# Swap by swap: an antibody Fv against an Mrr-like domain

The target is a protein from Rhodobacterales that contains the N-terminal domain of an Mrr-like restriction protein. The site is a mostly helical surface with adjoining loops, where charged and polar side chains surround a few leucines.

Target sequence: MIYREDQIRIEALIELSNSKSGTLTTTQLIELLEDRLAPNGKDAKIVDGRSDTYFSQKVRNLVSHRDQGLGLANQGLAIYNSEDESWTITEKGRNSIST

Starting Fv: VH: QVQLQESGPGLVKPSQTLSLTCTVSGGSDDDGYDQWSWIRQPPGKGLEWIGVIYYNGNTNYSPSLKSRVSISWDTSKNQFSLKLSSVTPADTAVYYCARSQLEYSARAFAYWGQGTMVTVSS VL: QSALTQPPSVSGTPGQSVTISCAGANNNIGGSNYVSWYQQLPGTAPKLMIYKVSNRPSGIPDRFSGSKSGNTASLTISGLQAEDEADYYCASRAGPNTRVFGTGTKLTVL

Predicted structure:
Amino acid sequence: MIYREDQIRIEALIELSNSKSGTLTTTQLIELLEDRLAPNGKDAKIVDGRSDTYFSQKVRNLVSHRDQGLGLANQGLAIYNSEDESWTITEKGRNSIST
Amino acid sequence: QVQLQESGPGLVKPSQTLSLTCTVSGGSDDDGYDQWSWIRQPPGKGLEWIGVIYYNGNTNYSPSLKSRVSISWDTSKNQFSLKLSSVTPADTAVYYCARSQLEYSARAFAYWGQGTMVTVSS
Amino acid sequence: QSALTQPPSVSGTPGQSVTISCAGANNNIGGSNYVSWYQQLPGTAPKLMIYKVSNRPSGIPDRFSGSKSGNTASLTISGLQAEDEADYYCASRAGPNTRVFGTGTKLTVL
Repeated sequence: MIYREDQIRIEALIELSNSKSGTLTTTQLIELLEDRLAPNGKDAKIVDGRSDTYFSQKVRNLVSHRDQGLGLANQGLAIYNSEDESWTITEKGRNSIST
Repeated sequence: QVQLQESGPGLVKPSQTLSLTCTVSGGSDDDGYDQWSWIRQPPGKGLEWIGVIYYNGNTNYSPSLKSRVSISWDTSKNQFSLKLSSVTPADTAVYYCARSQLEYSARAFAYWGQGTMVTVSS
Repeated sequence: QSALTQPPSVSGTPGQSVTISCAGANNNIGGSNYVSWYQQLPGTAPKLMIYKVSNRPSGIPDRFSGSKSGNTASLTISGLQAEDEADYYCASRAGPNTRVFGTGTKLTVL
């Protein structure tokens, strides 16, 4: 399956909420999401000249787009720490995925 | 090293609820994304995944057992429990608890209890 | 949920290489999906031998190796030893939040 960024934001919040601290690095998120979502087609392909997939690039784009539009930080759903390259879910973020 | 120990009755009558507890002890290698699973093995047969629980109490169950299974966590005691309702002789198995860690892809079962045999019989 | 398909048994002599297959589908073995392998000695709990398709936990001999191609994962045991005689299981995702084991393979060392 090929995933849009809005879908990946929701799924990332789910993984963060399942974490004991509410915190995961971007690398940990990529690993968890690839395992759970089983991306295929173009998303599973290696980016030319790199060692990572198009799907992993989309997860990293959450960082680049965090402060604009529906970005996780802009919406107050998660906080990004650039020193350890990690996301931490907020209480608003937890509430946004509650059923 | 992390240690897991199953406990509970070895004999359960048909139609009753099988209830087991896994005690988690040892080690400081918690990576913050641990998952705790129950897995069973009928005598002479293969392994069957039952379900998983996270720290936040979220659970996921095998579709074939979902209607009869409940897994719960008591973080104050470092214990998680399995309840399997309406048992039949087909539920006779060795029951294992297992722990998954993010270092091993979060869903690989890195640590196992020694297992406890549960017999369902009149 | 369908179990992953493994041969019921394989055999080899000491020093030989043997391969155990684990056949699934695109949504559990194929693509970027992870596969793990377990050794179960008689009367004991399973032990993790391989994770993430090809990685060995600390303490696992390098004669155990994992790979996959298409929808089939493989465990290869080189330099076979008598102590390798055991049941072997693969595991992977069954769905987004569920897991499944392979049917199991008895390895006999002749």

Binder residues carry H: for the heavy chain or L: for the light chain, and target residues have no prefix. Numbering runs sequentially along each chain. Each variant is compared with the parent sequence, meaning the best design so far. Every structure and outcome here is predicted, and nothing was measured at the bench.

## 1. What do H:D30Q and H:L102Q do?

H:D30, in CDR-H1, forms a salt bridge with K20. H:L102, in CDR-H3, rests against Q28 and L32.

Result: The variant underperforms in silico. H:Q30 only grazes K20, H:Q102 loses L32, and H:Y33 lets go of E15. Giving up both a charge pair and a hydrophobic contact probably costs too much.

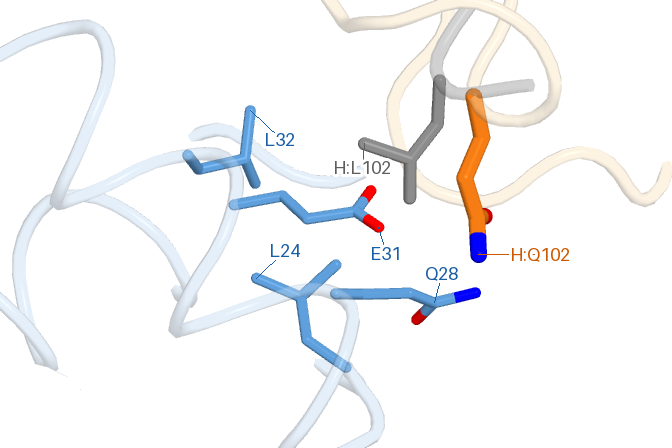
H:L102Q beside Q28 and L32, with the old side chain gray, the new one orange and target residues blue. Throughout, dashed lines are the polar contacts of just the one model drawn; the text goes by what most predictions agree on, which may be fewer bonds.

## 2. How do H:N58L and L:R99K fare?

H:N58, in CDR-H2, hydrogen-bonds to N18. L:R99, in CDR-L3, just brushes D35.

Result: The pair is predicted to be severely damaging, and no reliable complex emerges. Leucine's side chain cannot hydrogen-bond, making H:N58L the likelier cause.

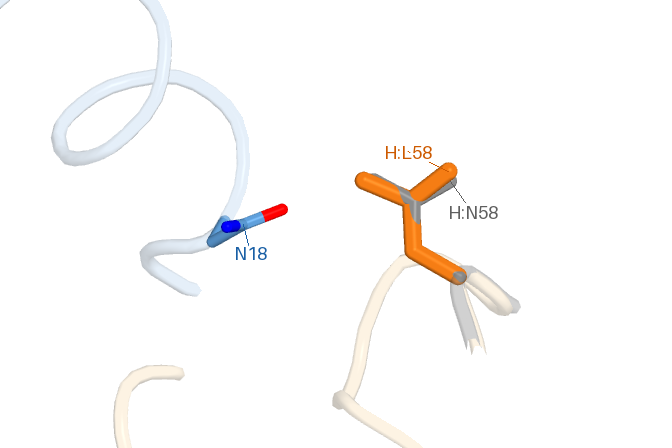
H:N58L near N18, overlaid on the parent's pose.

## 3. What about H:N56L, H:L102T and L:K52H?

H:N56 hydrogen-bonds to N18 and the S17 backbone. H:L102 touches Q28 and L32, while L:K52 pairs with E31.

Result: This variant comes out far behind in the prediction, with its placement uncertain. Hydrogen bonding, bulk and charge are reduced together, so no single swap can be blamed.

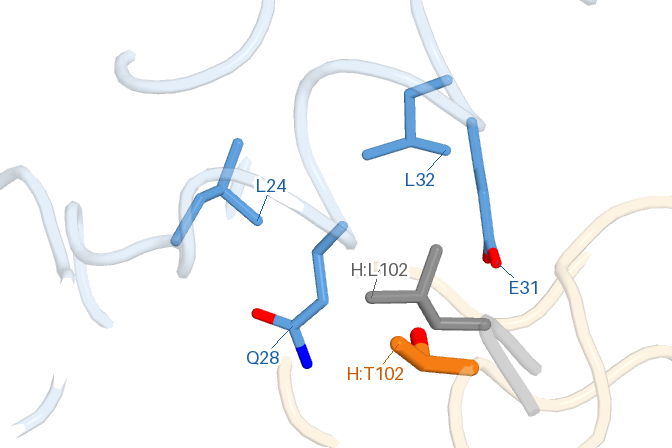
H:L102T with Q28, E31 and L32.

## 4. What follows from H:A106P and L:P96I?

Both sit in CDR3 loops, where H:A106 skims L32 and L:P96 skims R36.

Result: The variant outperforms in silico and becomes the parent sequence. H:P106 lies against D35, and L:I96 against R36 and L37. H:S105 and H:N56 gain hydrogen bonds to D35 and S17, respectively. Isoleucine plausibly supplies hydrophobic reach, and proline may stiffen CDR-H3.

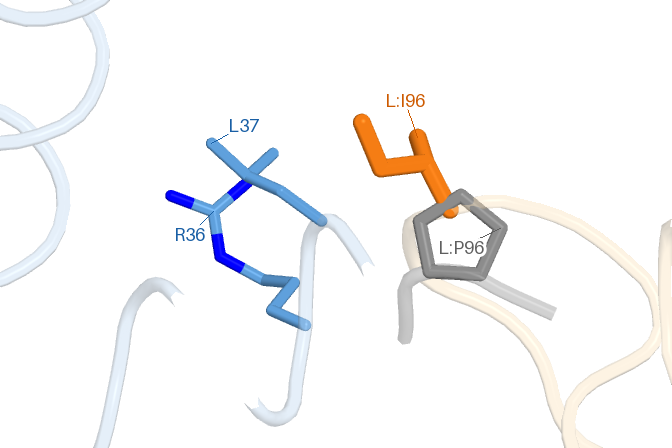
L:P96I next to R36 and L37.

## 5. Do H:G32N and H:S100Q matter?

H:G32 shares a backbone hydrogen bond with K20. H:S100 has no lasting target contact.

Result: The swaps are predicted to be neutral and are not kept. H:N32 adds hydrogen bonds to K20, S21 and T23, H:Q100 stays clear of the target, and H:Y55 loses S19. The new bonds may merely replace bonds to water.

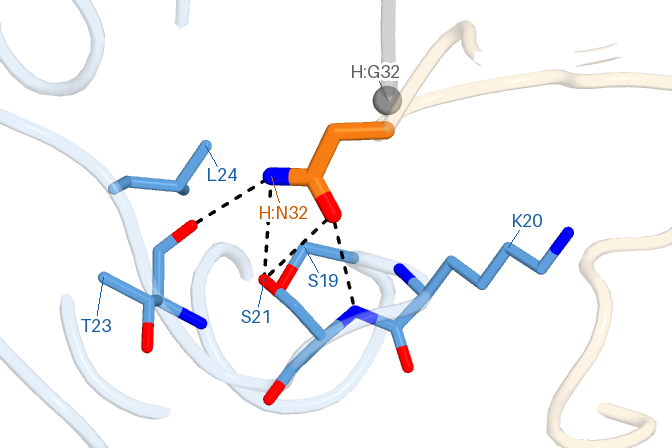
H:G32N alongside K20, S21 and T23.

## 6. What do H:G32N, H:L102H and L:G30A bring?

H:G32 holds the K20 backbone, and H:L102 now touches Q28, E31 and L32. L:G30 makes no consistent contact.

Result: This trio comes out ahead in the prediction and is carried forward. H:N32 repeats its hydrogen bonds, H:H102 keeps only Q28, and L:A30 stays off the target. H:R107 gains a salt bridge to E15 and L:S32 bonds to the P39 backbone, though the H:D30–K20 bridge goes. Since H:G32N brought no gain with its earlier partner, the benefit may lie in this wider resettling.

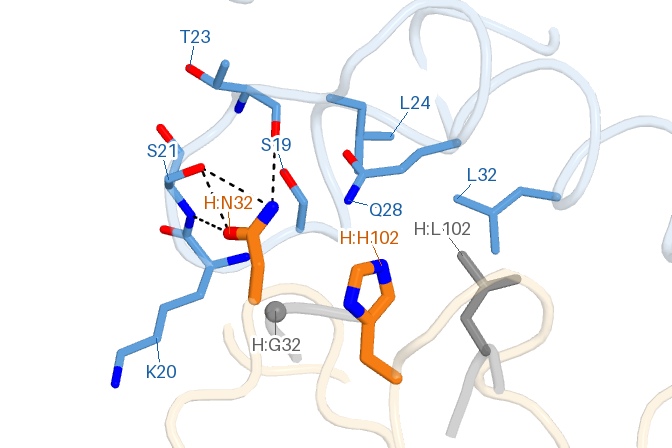
H:G32N and H:L102H with K20, S21, T23, Q28 and L32.

## 7. How do L:N33L and L:R93A play out?

L:N33 lies on D35 and A38. L:R93 leans on R36 and A38 and hydrogen-bonds to the R36 backbone.

Result: The pair is predicted to be tolerated, without gain, so the parent sequence stays. Both new residues hardly reach the target. Fresh hydrogen bonds from L:Y34 to E34 and L:N97 to R36 may compensate.

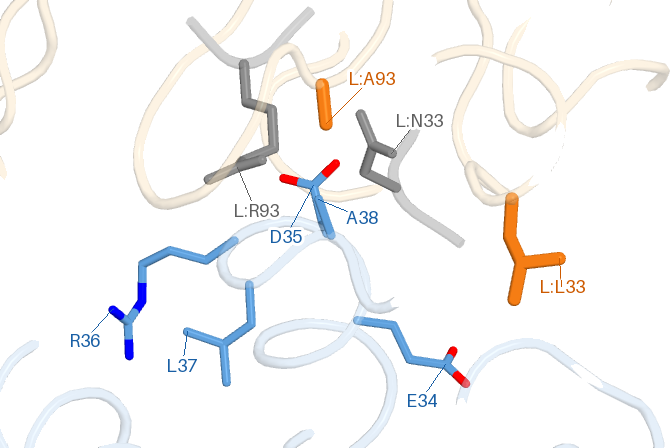
L:R93A and L:N33L facing E34 through A38.

## 8. What happens with H:N58Q and L:R93D?

H:N58 bonds to N18, while L:R93 contacts R36 and A38.

Result: The prediction puts this variant far behind and settles on no dependable pose. Glutamine may be too long for the N18 bond, and aspartate brings negative charge near D35. Either could be responsible.

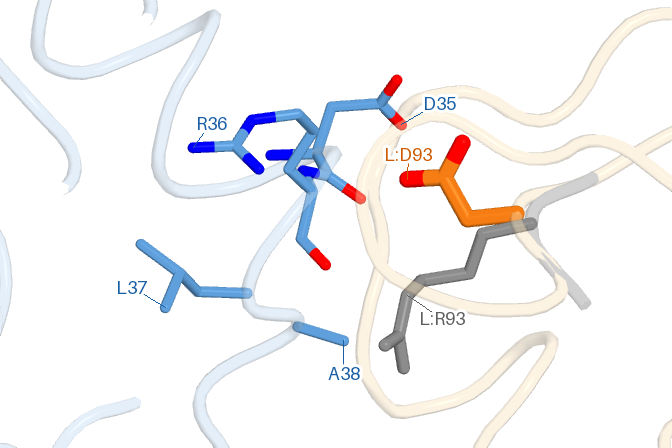
L:R93D near D35, R36 and A38, overlaid on the parent's pose.

## 9. Where do H:Y55L and L:N33L lead?

H:Y55 rests on K20, and L:N33 on D35 and A38.

Result: The swaps are predicted to be strongly deleterious, leaving the docking uncertain. L:N33L was tolerated in variant 7, so suspicion falls on losing the aromatic ring that can cover the lysine's long side chain.

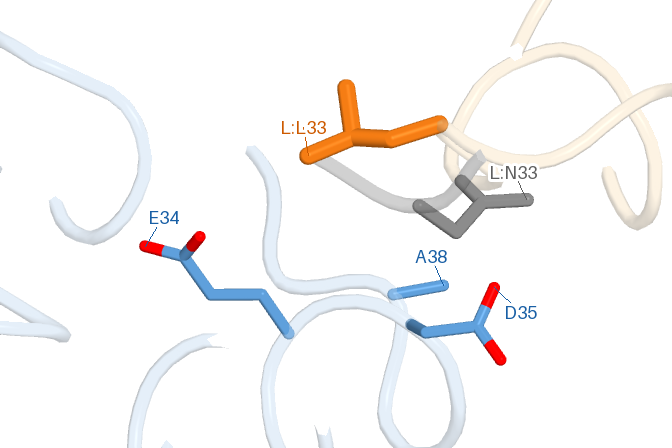
L:N33L beside E34, D35 and A38.

## 10. What is the effect of H:N32V and H:N56R?

H:N32 hydrogen-bonds to K20, S21 and T23, and H:N56 to S17 and N18.

Result: The variant underperforms badly in silico. H:V32 trades its bonds for contact with L24, and H:R56 sits near the target's R94. Lost hydrogen bonds and charge repulsion probably both contribute.

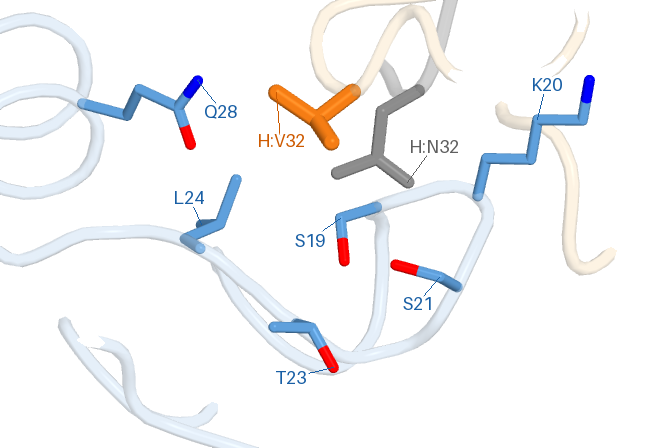
H:N32V among K20, S21, T23 and L24.

## 11. How about H:D31I and H:N58Q?

H:D31 only grazes K20, whereas H:N58 hydrogen-bonds to N18.

Result: Heavy damage is predicted, with no trustworthy binding pose. All three variants replacing H:N58 end this way, which suggests that N18 needs a short amide partner, though each carries a second swap.

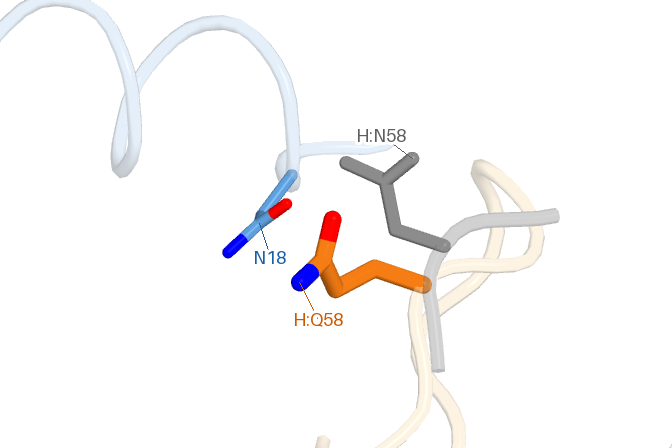
H:N58Q next to N18.

## 12. What comes of H:N32G and H:N56R?

This restores the original glycine where H:N32 bonds to K20, S21 and T23, and replaces H:N56, the partner of S17 and N18.

Result: The variant falls far behind in the prediction. H:G32 keeps only its backbone bond, H:R56 again approaches R94, and H:R107 loses E15. Glycine served in earlier parents, so arginine is the stronger suspect.

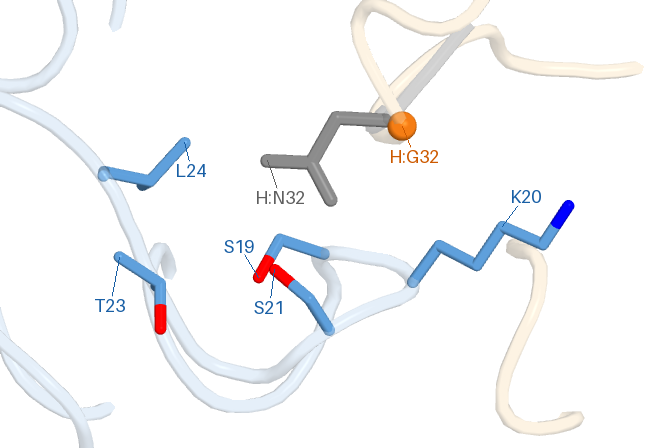
H:N32G with K20, S21 and T23.

## 13. What changes with H:Y33W and L:G31R?

H:Y33 hydrogen-bonds to E15 and nestles among N18, S19, L24 and L32. L:G31 skims A38, P39 and N40.

Result: In silico, the pair underperforms by a wide margin. L:R31 bonds to the A38 backbone, but H:W33 touches only L24 and Q28, and H:R107 loses E15. Tryptophan is bulkier and lacks tyrosine's hydroxyl, so it probably fits poorly here.

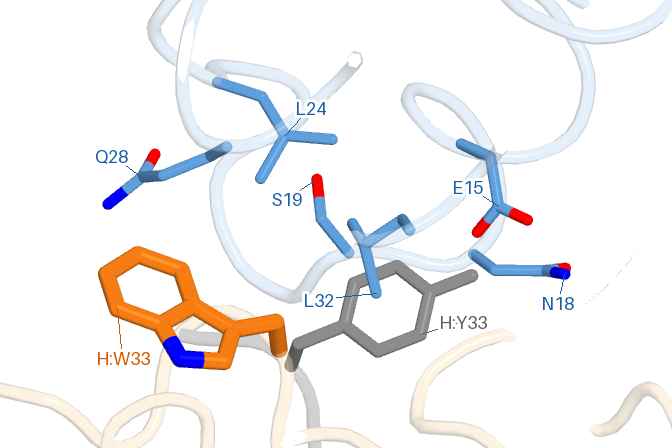
H:Y33W amid E15, N18, L24, Q28 and L32.

## 14. What do H:Y54S and L:S32I change?

H:Y54 lies against N18. L:S32 touches E34 and P39 and hydrogen-bonds to the P39 backbone.

Result: These swaps are predicted to be highly deleterious. Both new residues keep their neighbors, but the P39 bonds vanish and H:Y33 loses E15 and N18. The H:Y54 ring may help hold H:Y33 in place.

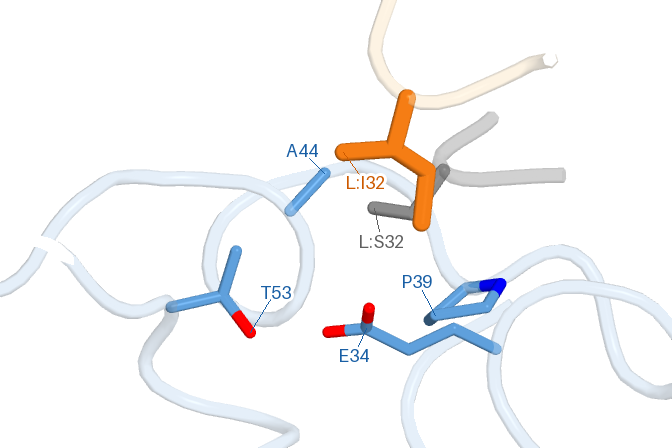
L:S32I near E34 and P39.

## 15. How do H:S100Q and H:H102Y fare?

H:S100 stays off the target, and H:H102 touches only Q28.

Result: The pair is predicted to be advantageous and forms the new parent sequence. H:Y102 spans Q28 and L32 and hydrogen-bonds to E31, while H:Q100 makes no lasting contact. A ring tipped with a hydroxyl suits this mixed patch and probably explains the gain, though the swap is not tested alone.

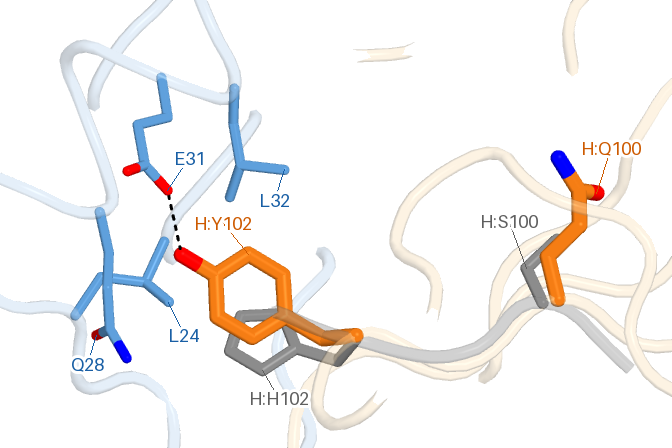
H:H102Y and H:S100Q with Q28, E31 and L32.

## 16. What about H:Y33W with H:Y54I?

H:Y33 bonds to E15 and contacts N18, S19 and L32. H:Y54 rests on N18.

Result: The variant comes out behind in the prediction and is dropped. H:I54 still reaches N18, but H:W33 keeps only L32. H:N56 loses its bonds to S17, and H:N58 its bond to N18. The two tyrosines appear to support this polar network.

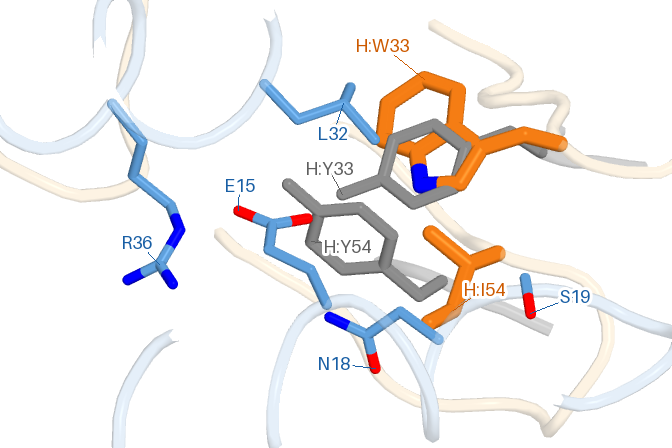
H:Y33W and H:Y54I around E15, N18 and L32.

## What does this target want?

Variant 15 is the best overall, far ahead of the start in the prediction and with a confidently modelled interface. It carries H:G32N, H:S100Q, H:L102Y, H:A106P, L:G30A and L:P96I.

Final Fv: VH: QVQLQESGPGLVKPSQTLSLTCTVSGGSDDDNYDQWSWIRQPPGKGLEWIGVIYYNGNTNYSPSLKSRVSISWDTSKNQFSLKLSSVTPADTAVYYCARQQYEYSPRAFAYWGQGTMVTVSS VL: QSALTQPPSVSGTPGQSVTISCAGANNNIAGSNYVSWYQQLPGTAPKLMIYKVSNRPSGIPDRFSGSKSGNTASLTISGLQAEDEADYYCASRAGINTRVFGTGTKLTVL

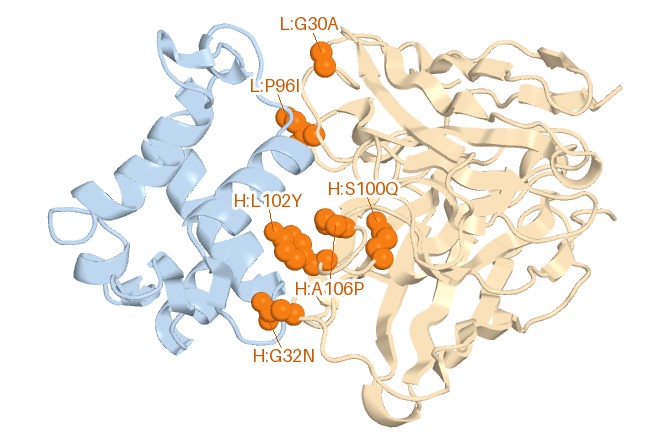
The final complex, with the target pale blue, the binder pale orange and side chains that differ from the start as orange spheres.

The predictions favor short amides at H:N56 and H:N58 for S17 and N18, with H:N32 bonding along the K20–T23 stretch. They favor tyrosines at H:Y33 and H:Y102, which cover L32 while bonding to E15 and E31, and keeping the rings at H:Y54 and H:Y55. Positive charge suits the acidic patch, where H:R107 bridges E15 and D35 and L:R99 also pairs with D35. Nearby, hydrophobic L:I96 meets L37 and polar L:N97 holds R36.

Since swaps always came in groups, the cautions are inferences. The predictions argue against longer or hydrophobic replacements for the CDR-H2 asparagines, especially arginine near R94. They also disfavor tryptophan at H:33, glutamine or threonine at H:102, and possibly negative charge at L:93.